# Designing a minibinder against a bacterial M23 metallopeptidase

An arginine on a target loop is the most distinctive residue of this site, with the starting binder's N-terminal loop, helix 1 and helix 4 all gathered around it. The target is a bacterial M23 family metallopeptidase, possibly just one domain of it, and the binder has 86 residues. Every structure and effect described here is computed, not measured.

Target sequence: MRRRFCRCVLVCVLLTWADPRVVRASCGLNLPPRSTILNEFRRPPCPRCAGQRGIDYATSAGSELVSVARGRVSFAGQVAGTLYVVIDTGSVRVTHGGLQSISVETGEMVAVGQAVGTAGPVTYIGVRRGDWYVDPLACGVRRTRLVAEGDRDPHR

Starting binder: DYESPKEFLKELQVDYKIKLDVSLEEFEEIFRKLQEISDKKPERGGKYTPEELRRLLRDDFGIDLSEKSIEIFVKQFNLIIDARNQ

Folding the sequences together gives this model.
Amino acid sequence: MRRRFCRCVLVCVLLTWADPRVVRASCGLNLPPRSTILNEFRRPPCPRCAGQRGIDYATSAGSELVSVARGRVSFAGQVAGTLYVVIDTGSVRVTHGGLQSISVETGEMVAVGQAVGTAGPVTYIGVRRGDWYVDPLACGVRRTRLVAEGDRDPHR
Amino acid sequence: DYESPKEFLKELQVDYKIKLDVSLEEFEEIFRKLQEISDKKPERGGKYTPEELRRLLRDDFGIDLSEKSIEIFVKQFNLIIDARNQ
């Protein structure tokens, strides 16, 4: 009685492929239905060239306008007869324009779907990442097949 | 095509927080005048220095901006001139 060499080497390899960088909602926004779009985003060909810097949506005037993003209100006020609310998410700044009234103040934290005022007949959503306008639809939460963002056209 | 006066005013006030106590009509006149002067001079492709713009805004329109605000305004307006010169 005596002998034993039992050599069972079971190599259990746990595959730990955690993607170390899942930046899911770098600019995830809860946008209005695409069926309400009046004017689509059209990137200006140069920084100060003409273009459509955001999306215009048909809205029911006087209806509640809600924030599409969570963040801090960095601007709330009138410019040239138009009311704007800007939400700073930490990664992008989201501009709501064409409000009929404003119900938030600069410095206030807002949640997605929180009322920020009432809508005019046409409302605007613009998105800036740094100094660049980006297509708000590229920030939609529905589903993000992230293509590599074009180079960050910060040149030049 | 180039950026409209209304869009430029919005960006100055909303994005750069430069307070301009002007109506849209007043700003449209300022914008037109700045472009008119730029079109008539060859220096720097018609671009302004901060001092040139500060003097013009103060003397012709009664607008006295801080040094920081003037530098931002000039930088952003000179980009409009660049776009037109393409």
């Amino acid at each position: 009685m005596r002998r034993r060499f039992c050599r069972c080497v079971l190599v259990c390899v746990l595959l730990t492929w955690a993607d170390p960088r899942v930046v899911r909602a770098s600019c995830g926004l809860n946008l209005p239905p695409r069926s309400t779009i009046l004017n689509e985003f059209r990137r200006p060909p140069c920084p100060r060239c003409a273009g459509q810097r955001g999306i215009d949506y048909a809205t029911s005037a006087g209806s509640e306008l809600v924030s599409v993003a969570r963040g801090r209100v960095s601007f709330a006020g009138q410019v040239a007869g138009t009311l704007y609310v800007v939400i700073d998410t930490g990664s992008v700044r989201v501009t709501h324009g064409g409000l009929q009234s404003i119900s938030v103040e600069t410095g206030e934290m807002v949640a997605v779907g929180q009322a920020v005022g009432t809508a005019g007949p046409v409302t605007y959503i613009g998105v800036r990442r740094g100094d660049w306008y980006v297509d708000p639809l590229a920030c939609g939460v529905r589903r993000t097949r992230l293509v590599a963002e074009g180079d960050r056209d910060p040149h030049r | 095509d180039y950026e409209s006066p209304k869009e430029f005013l919005k960006e100055l006030q909303v994005d750069y927080k430069i307070k301009l106590d002007v109506s849209l009509e007043e700003f449209e006149e300022i914008f037109r005048k700045l472009q008119e002067i730029s079109d008539k001079k060859p220096e720097r492709g018609g671009k302004y220095t901060p001092e040139e713009l500060r003097r013009l805004l103060r003397d012709d329109f009664g607008i006295d901006l801080s040094e920081k605000s003037i530098e931002i305004f000039v930088k952003q307006f000179n980009l409009i001139i660049d776009a037109r010169n393409q």

That arginine is Arg48, and the target's Cys49, Ala50 and Arg53 follow it along the loop. Binder helix 1 also crosses strands bearing Phe75, Val79, Tyr84 and Tyr133. Each mutant carries one binder edit and is compared with the template, the best design so far.

## The arginine loop and neighbouring strands

What does Gln76Glu do in helix 4? It is predicted to boost binding, and this mutant becomes the template. Gln76 hydrogen-bonds to the target's Arg48, whereas glutamate forms a salt bridge with it, and binder Ala83 gains contact with target Cys49. A negative charge on a side chain of the same shape probably suits the positive arginine.

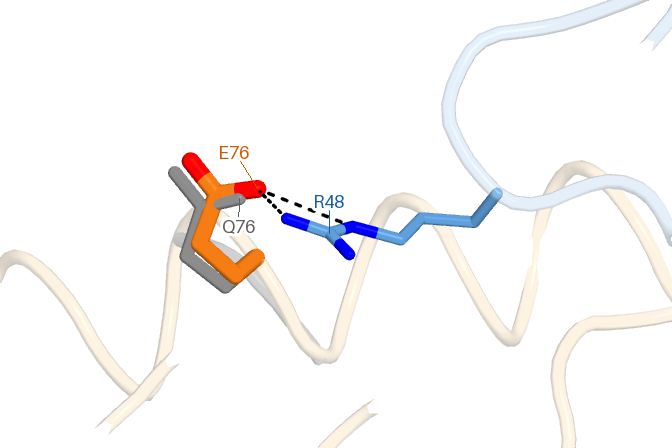
Gln76Glu beside target Arg48, with the old side chain gray, the new one orange and target residues blue. Here and below, any dashes link polar atoms that lie close in one sampled model; the discussion ignores those that don't recur across predictions.

How does Val14Leu fare in helix 1? Predicted affinity is lower. Valine rests on the target's Phe75 and Tyr84, and leucine also reaches Val79 and Val86. However, binder Ala83 loses touch with target Arg48 and Cys49, so the extra bulk may shift how the whole binder sits.

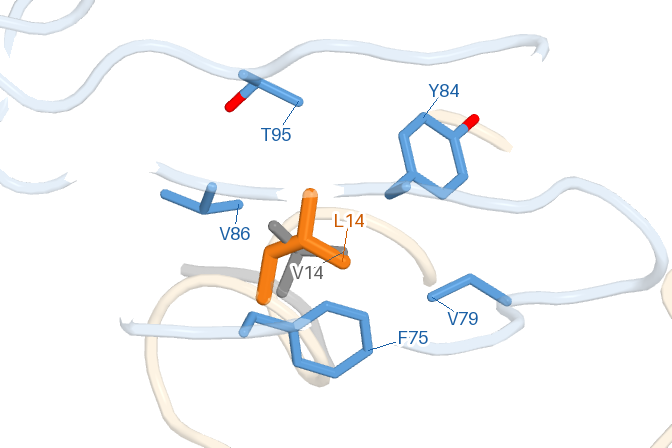
Val14Leu with target Phe75, Val79, Tyr84, Val86 and Thr95.

What happens with Asp1Phe at the N-terminus? The edit is predicted to diminish binding. Aspartate lies against the target's Ala50, while phenylalanine makes a backbone hydrogen bond to it, and Ala83 again loses its contacts. Removing a negative charge near an arginine-rich loop may contribute.

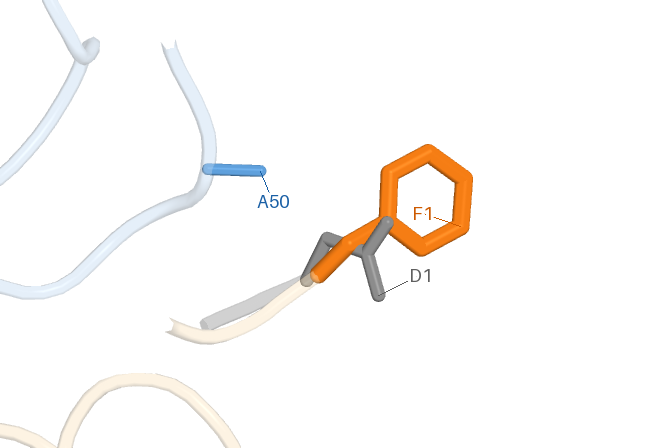
Asp1Phe beside target Ala50.

Does Lys17His, in the loop after helix 1, make a difference? Predicted affinity is about the same, so the template stays. Lysine touches the target's Ser74 and hydrogen-bonds to its backbone, whereas histidine only grazes it. That bond seems dispensable, although a new backbone bond between binder Asp1 and target Ala50 could offset the loss.

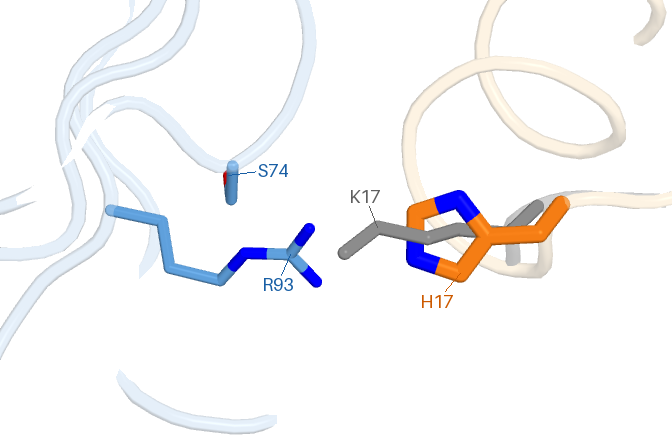
Lys17His with target Ser74 and Arg93.

What follows from Glu3Lys in the N-terminal loop? It is predicted to diminish binding sharply. Glu3 forms salt bridges with the target's Arg48 and Arg53, lies against both, and bonds to Arg48 backbone to backbone. The mutant cannot be placed reliably on the target, plausibly because those arginines repel lysine.

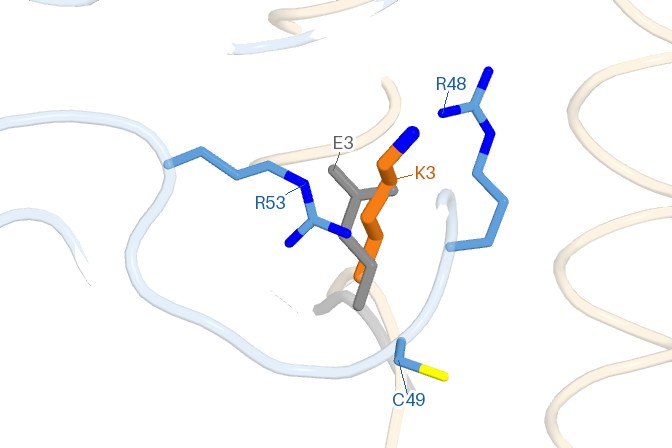
Glu3Lys with target Arg48, Cys49 and Arg53.

## Along helix 1

What is the effect of Lys10Arg? Predicted binding is essentially unchanged, and the edit is not kept. Both side chains lean on the target's Tyr84, so one long, positive residue appears to serve as well as the other.

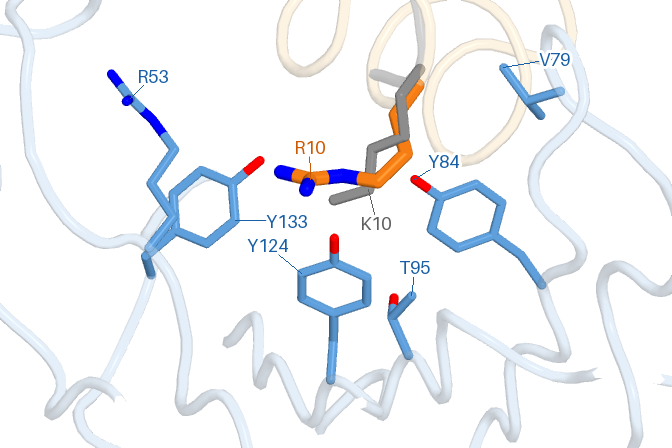
Lys10Arg with target Arg53, Val79, Tyr84, Thr95, Tyr124 and Tyr133.

How does Glu11Asn compare with the template? Predicted affinity holds level, and Glu11 stays. Glutamate forms salt bridges with the target's Arg48 and Arg53 and hydrogen-bonds to Tyr133, while the shorter, neutral asparagine makes only glancing contact. Binder Glu7 picks up a hydrogen bond to Tyr133 and may compensate.

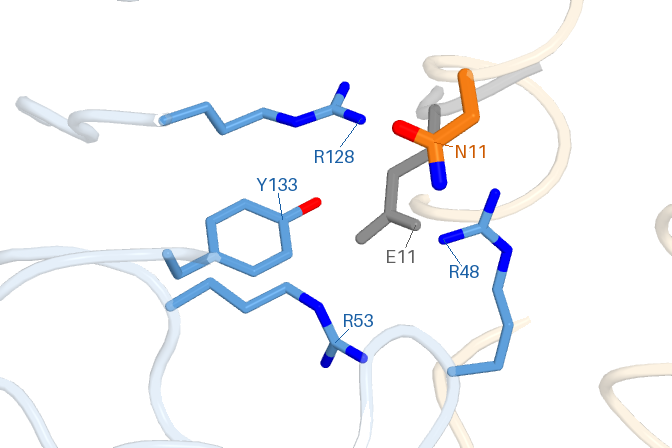
Glu11Asn with target Arg48, Arg53, Arg128 and Tyr133.

What comes of Phe8Leu? Predicted affinity is far lower. Phe8 lies against the target's Arg48, and with leucine no trustworthy bound arrangement emerges. An aromatic face can attract arginine's positive group in a way leucine cannot, though the ring may also support the binder's own fold.

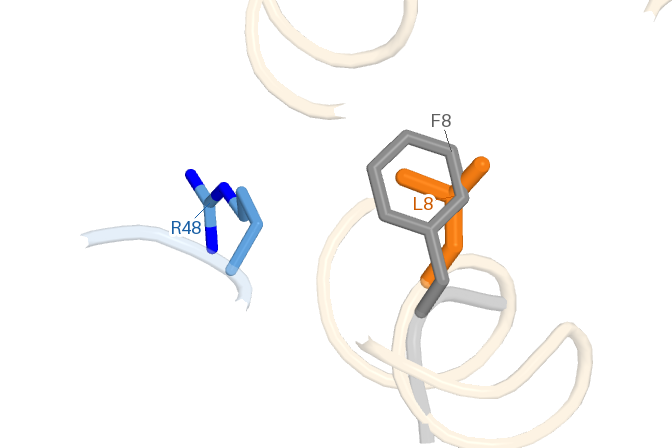
Phe8Leu beside target Arg48.

How does Lys10Phe fare? This edit is predicted to boost binding and joins Glu76 in the template. Lysine rests on the target's Tyr84, while phenylalanine also covers Val79 and Thr95. Binder Gln13 gains a hydrogen bond to the backbone of target Gln78, although Glu11 loses its bonds to Arg53 and Tyr133. This largely nonpolar patch seems to suit a ring better than lysine or arginine.

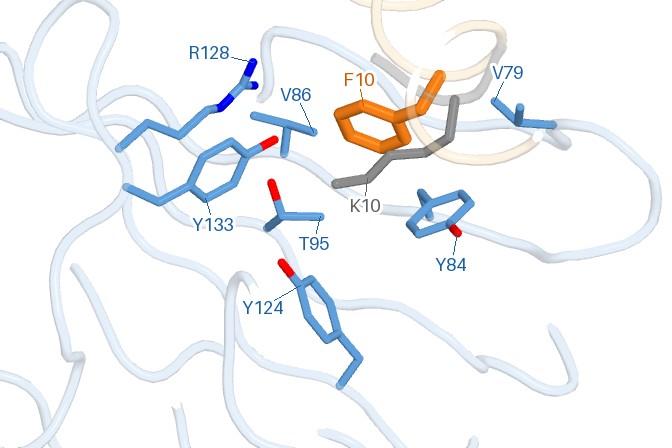
Lys10Phe with target Val79, Tyr84, Val86, Thr95, Tyr124, Arg128 and Tyr133.

What does Glu11Val do to the new template? It leaves predicted binding much as it was and is not carried forward. The salt bridge to the target's Arg48 gives way to simple packing against that residue. Together with the asparagine mutant, this suggests that charge is optional at position 11.

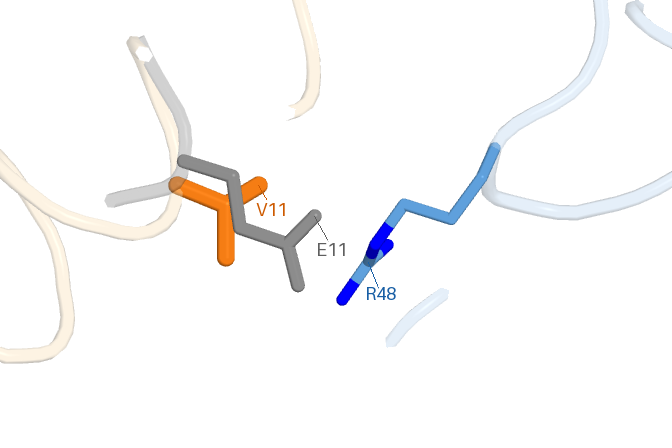
Glu11Val beside target Arg48.

What happens with Val14Ile? Predicted affinity falls steeply. Both residues sit on the target's Phe75, and binder Glu11 even regains its hydrogen bond to Tyr133, so the contacts do not explain the drop. Since leucine also fares worse, there may be little room for anything larger than valine.

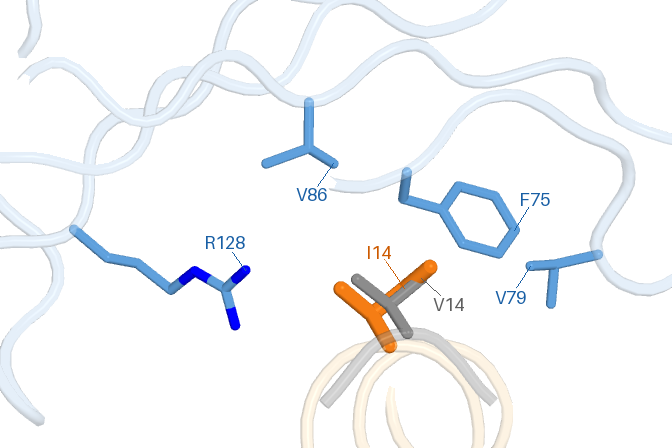
Val14Ile with target Phe75, Val79, Val86 and Arg128.

## Helix 4 and the N-terminal loop

Does Ile80Thr matter in helix 4? Predicted affinity barely moves, and the template keeps isoleucine. Both side chains press against the target's Arg48, which binder Ala83 also touches in this mutant. A smaller, more polar branched residue is apparently enough here.

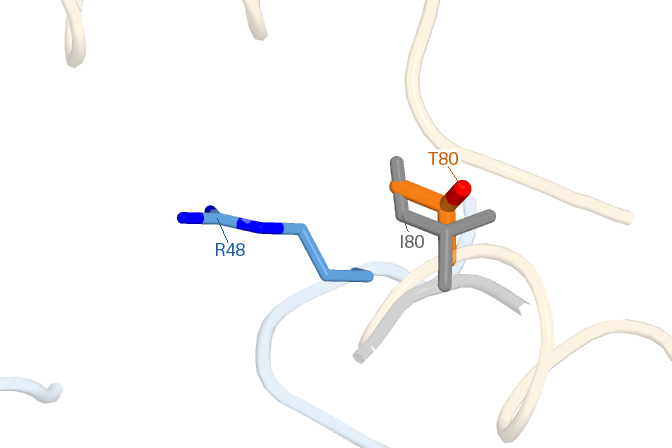
Ile80Thr beside target Arg48.

What is the effect of Ala83Val, a turn further along? Predicted affinity is higher, so the template takes on Val83. Alanine has no consistent target contact at this stage, but valine nestles against Arg48 and Cys49. Binder Leu79 also meets Arg48, and Glu11 recovers its bonds to Arg53 and Tyr133. The added nonpolar bulk probably fills a gap and steadies the helix against the loop.

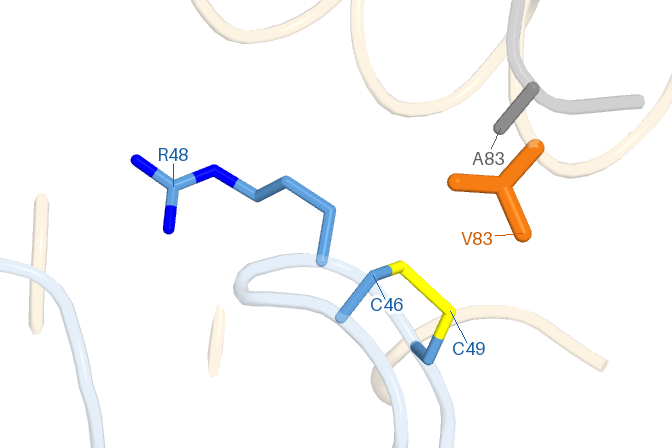
Ala83Val with target Cys46, Arg48 and Cys49.

How does Tyr2Arg fare in the N-terminal loop? This mutant is predicted to diminish binding. Tyrosine only brushes the target's Arg48, Cys49 and Ala50, and arginine is similarly peripheral, while binder Glu11 loses its salt bridge to Arg53. The cost may come from adding positive charge near the target's arginines, or from losing the ring.

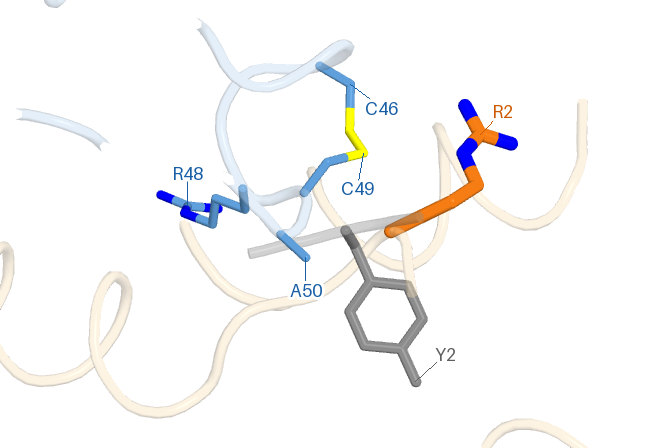
Tyr2Arg with target Cys46, Arg48, Cys49 and Ala50.

What does Glu3Ile do? It is predicted to boost binding and enters the template. Isoleucine gives up the salt bridges to the target's Arg48 and Arg53, but keeps the backbone bond to Arg48 and packs against both arginines. Binder Phe8 regains contact with Arg48, while Phe10 loses Val79. Nonpolar packing appears to outweigh the lost ion pairs, which suggests that lysine's problem here is more than the missing acid.

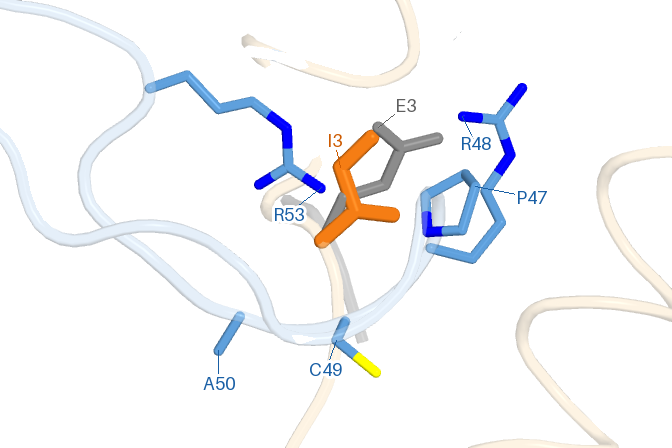
Glu3Ile with target Pro47, Arg48, Cys49, Ala50 and Arg53.

What comes of Tyr2Trp? No real change in affinity is predicted, so Tyr2 remains. Like tyrosine, tryptophan only skims the target's Arg48, Cys49 and Ala50. This position seems to accept either aromatic residue without gaining from the larger ring.

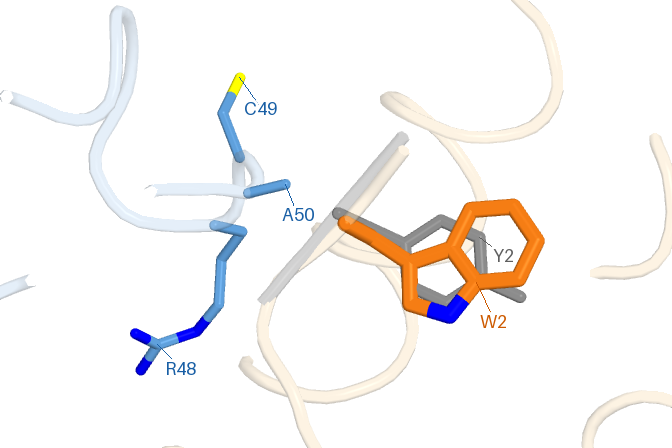
Tyr2Trp with target Arg48, Cys49 and Ala50.

## What the target wants from a binder

The best design overall combines Gln76Glu, Lys10Phe, Ala83Val and Glu3Ile. Its predicted affinity is far higher than that of the starting binder, and its interface is modelled with confidence.

Final binder: DYISPKEFLFELQVDYKIKLDVSLEEFEEIFRKLQEISDKKPERGGKYTPEELRRLLRDDFGIDLSEKSIEIFVKEFNLIIDVRNQ

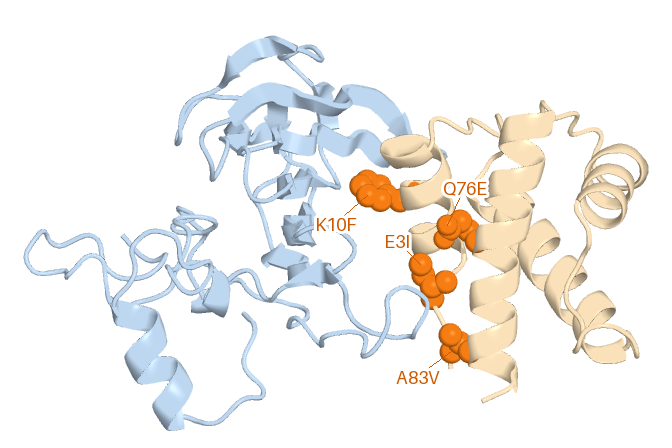
The whole final complex, with the target pale blue, the binder pale orange and side chains that differ from the start as orange spheres.

The predictions favor surrounding the target's Arg48 with mixed chemistry: an acid at binder position 76, an aromatic ring at 8, and branched nonpolar side chains at 3 and 83. Backbone hydrogen bonds from binder residues 1 and 3 tie the N-terminus to the same loop.

On the strands, they favor phenylalanine at binder position 10, against the target's Tyr84 and Thr95, and valine at 14, against Phe75. Binder Glu7 pairs with target Arg53, and Asp15 with Arg93 and Arg128, but no mutant tests their importance. Positions 11, 17 and 80 tolerate the replacements tried.

The predictions argue against positive charge at binder positions 2 and 3, phenylalanine at 1, leucine at 8, and leucine or isoleucine at 14.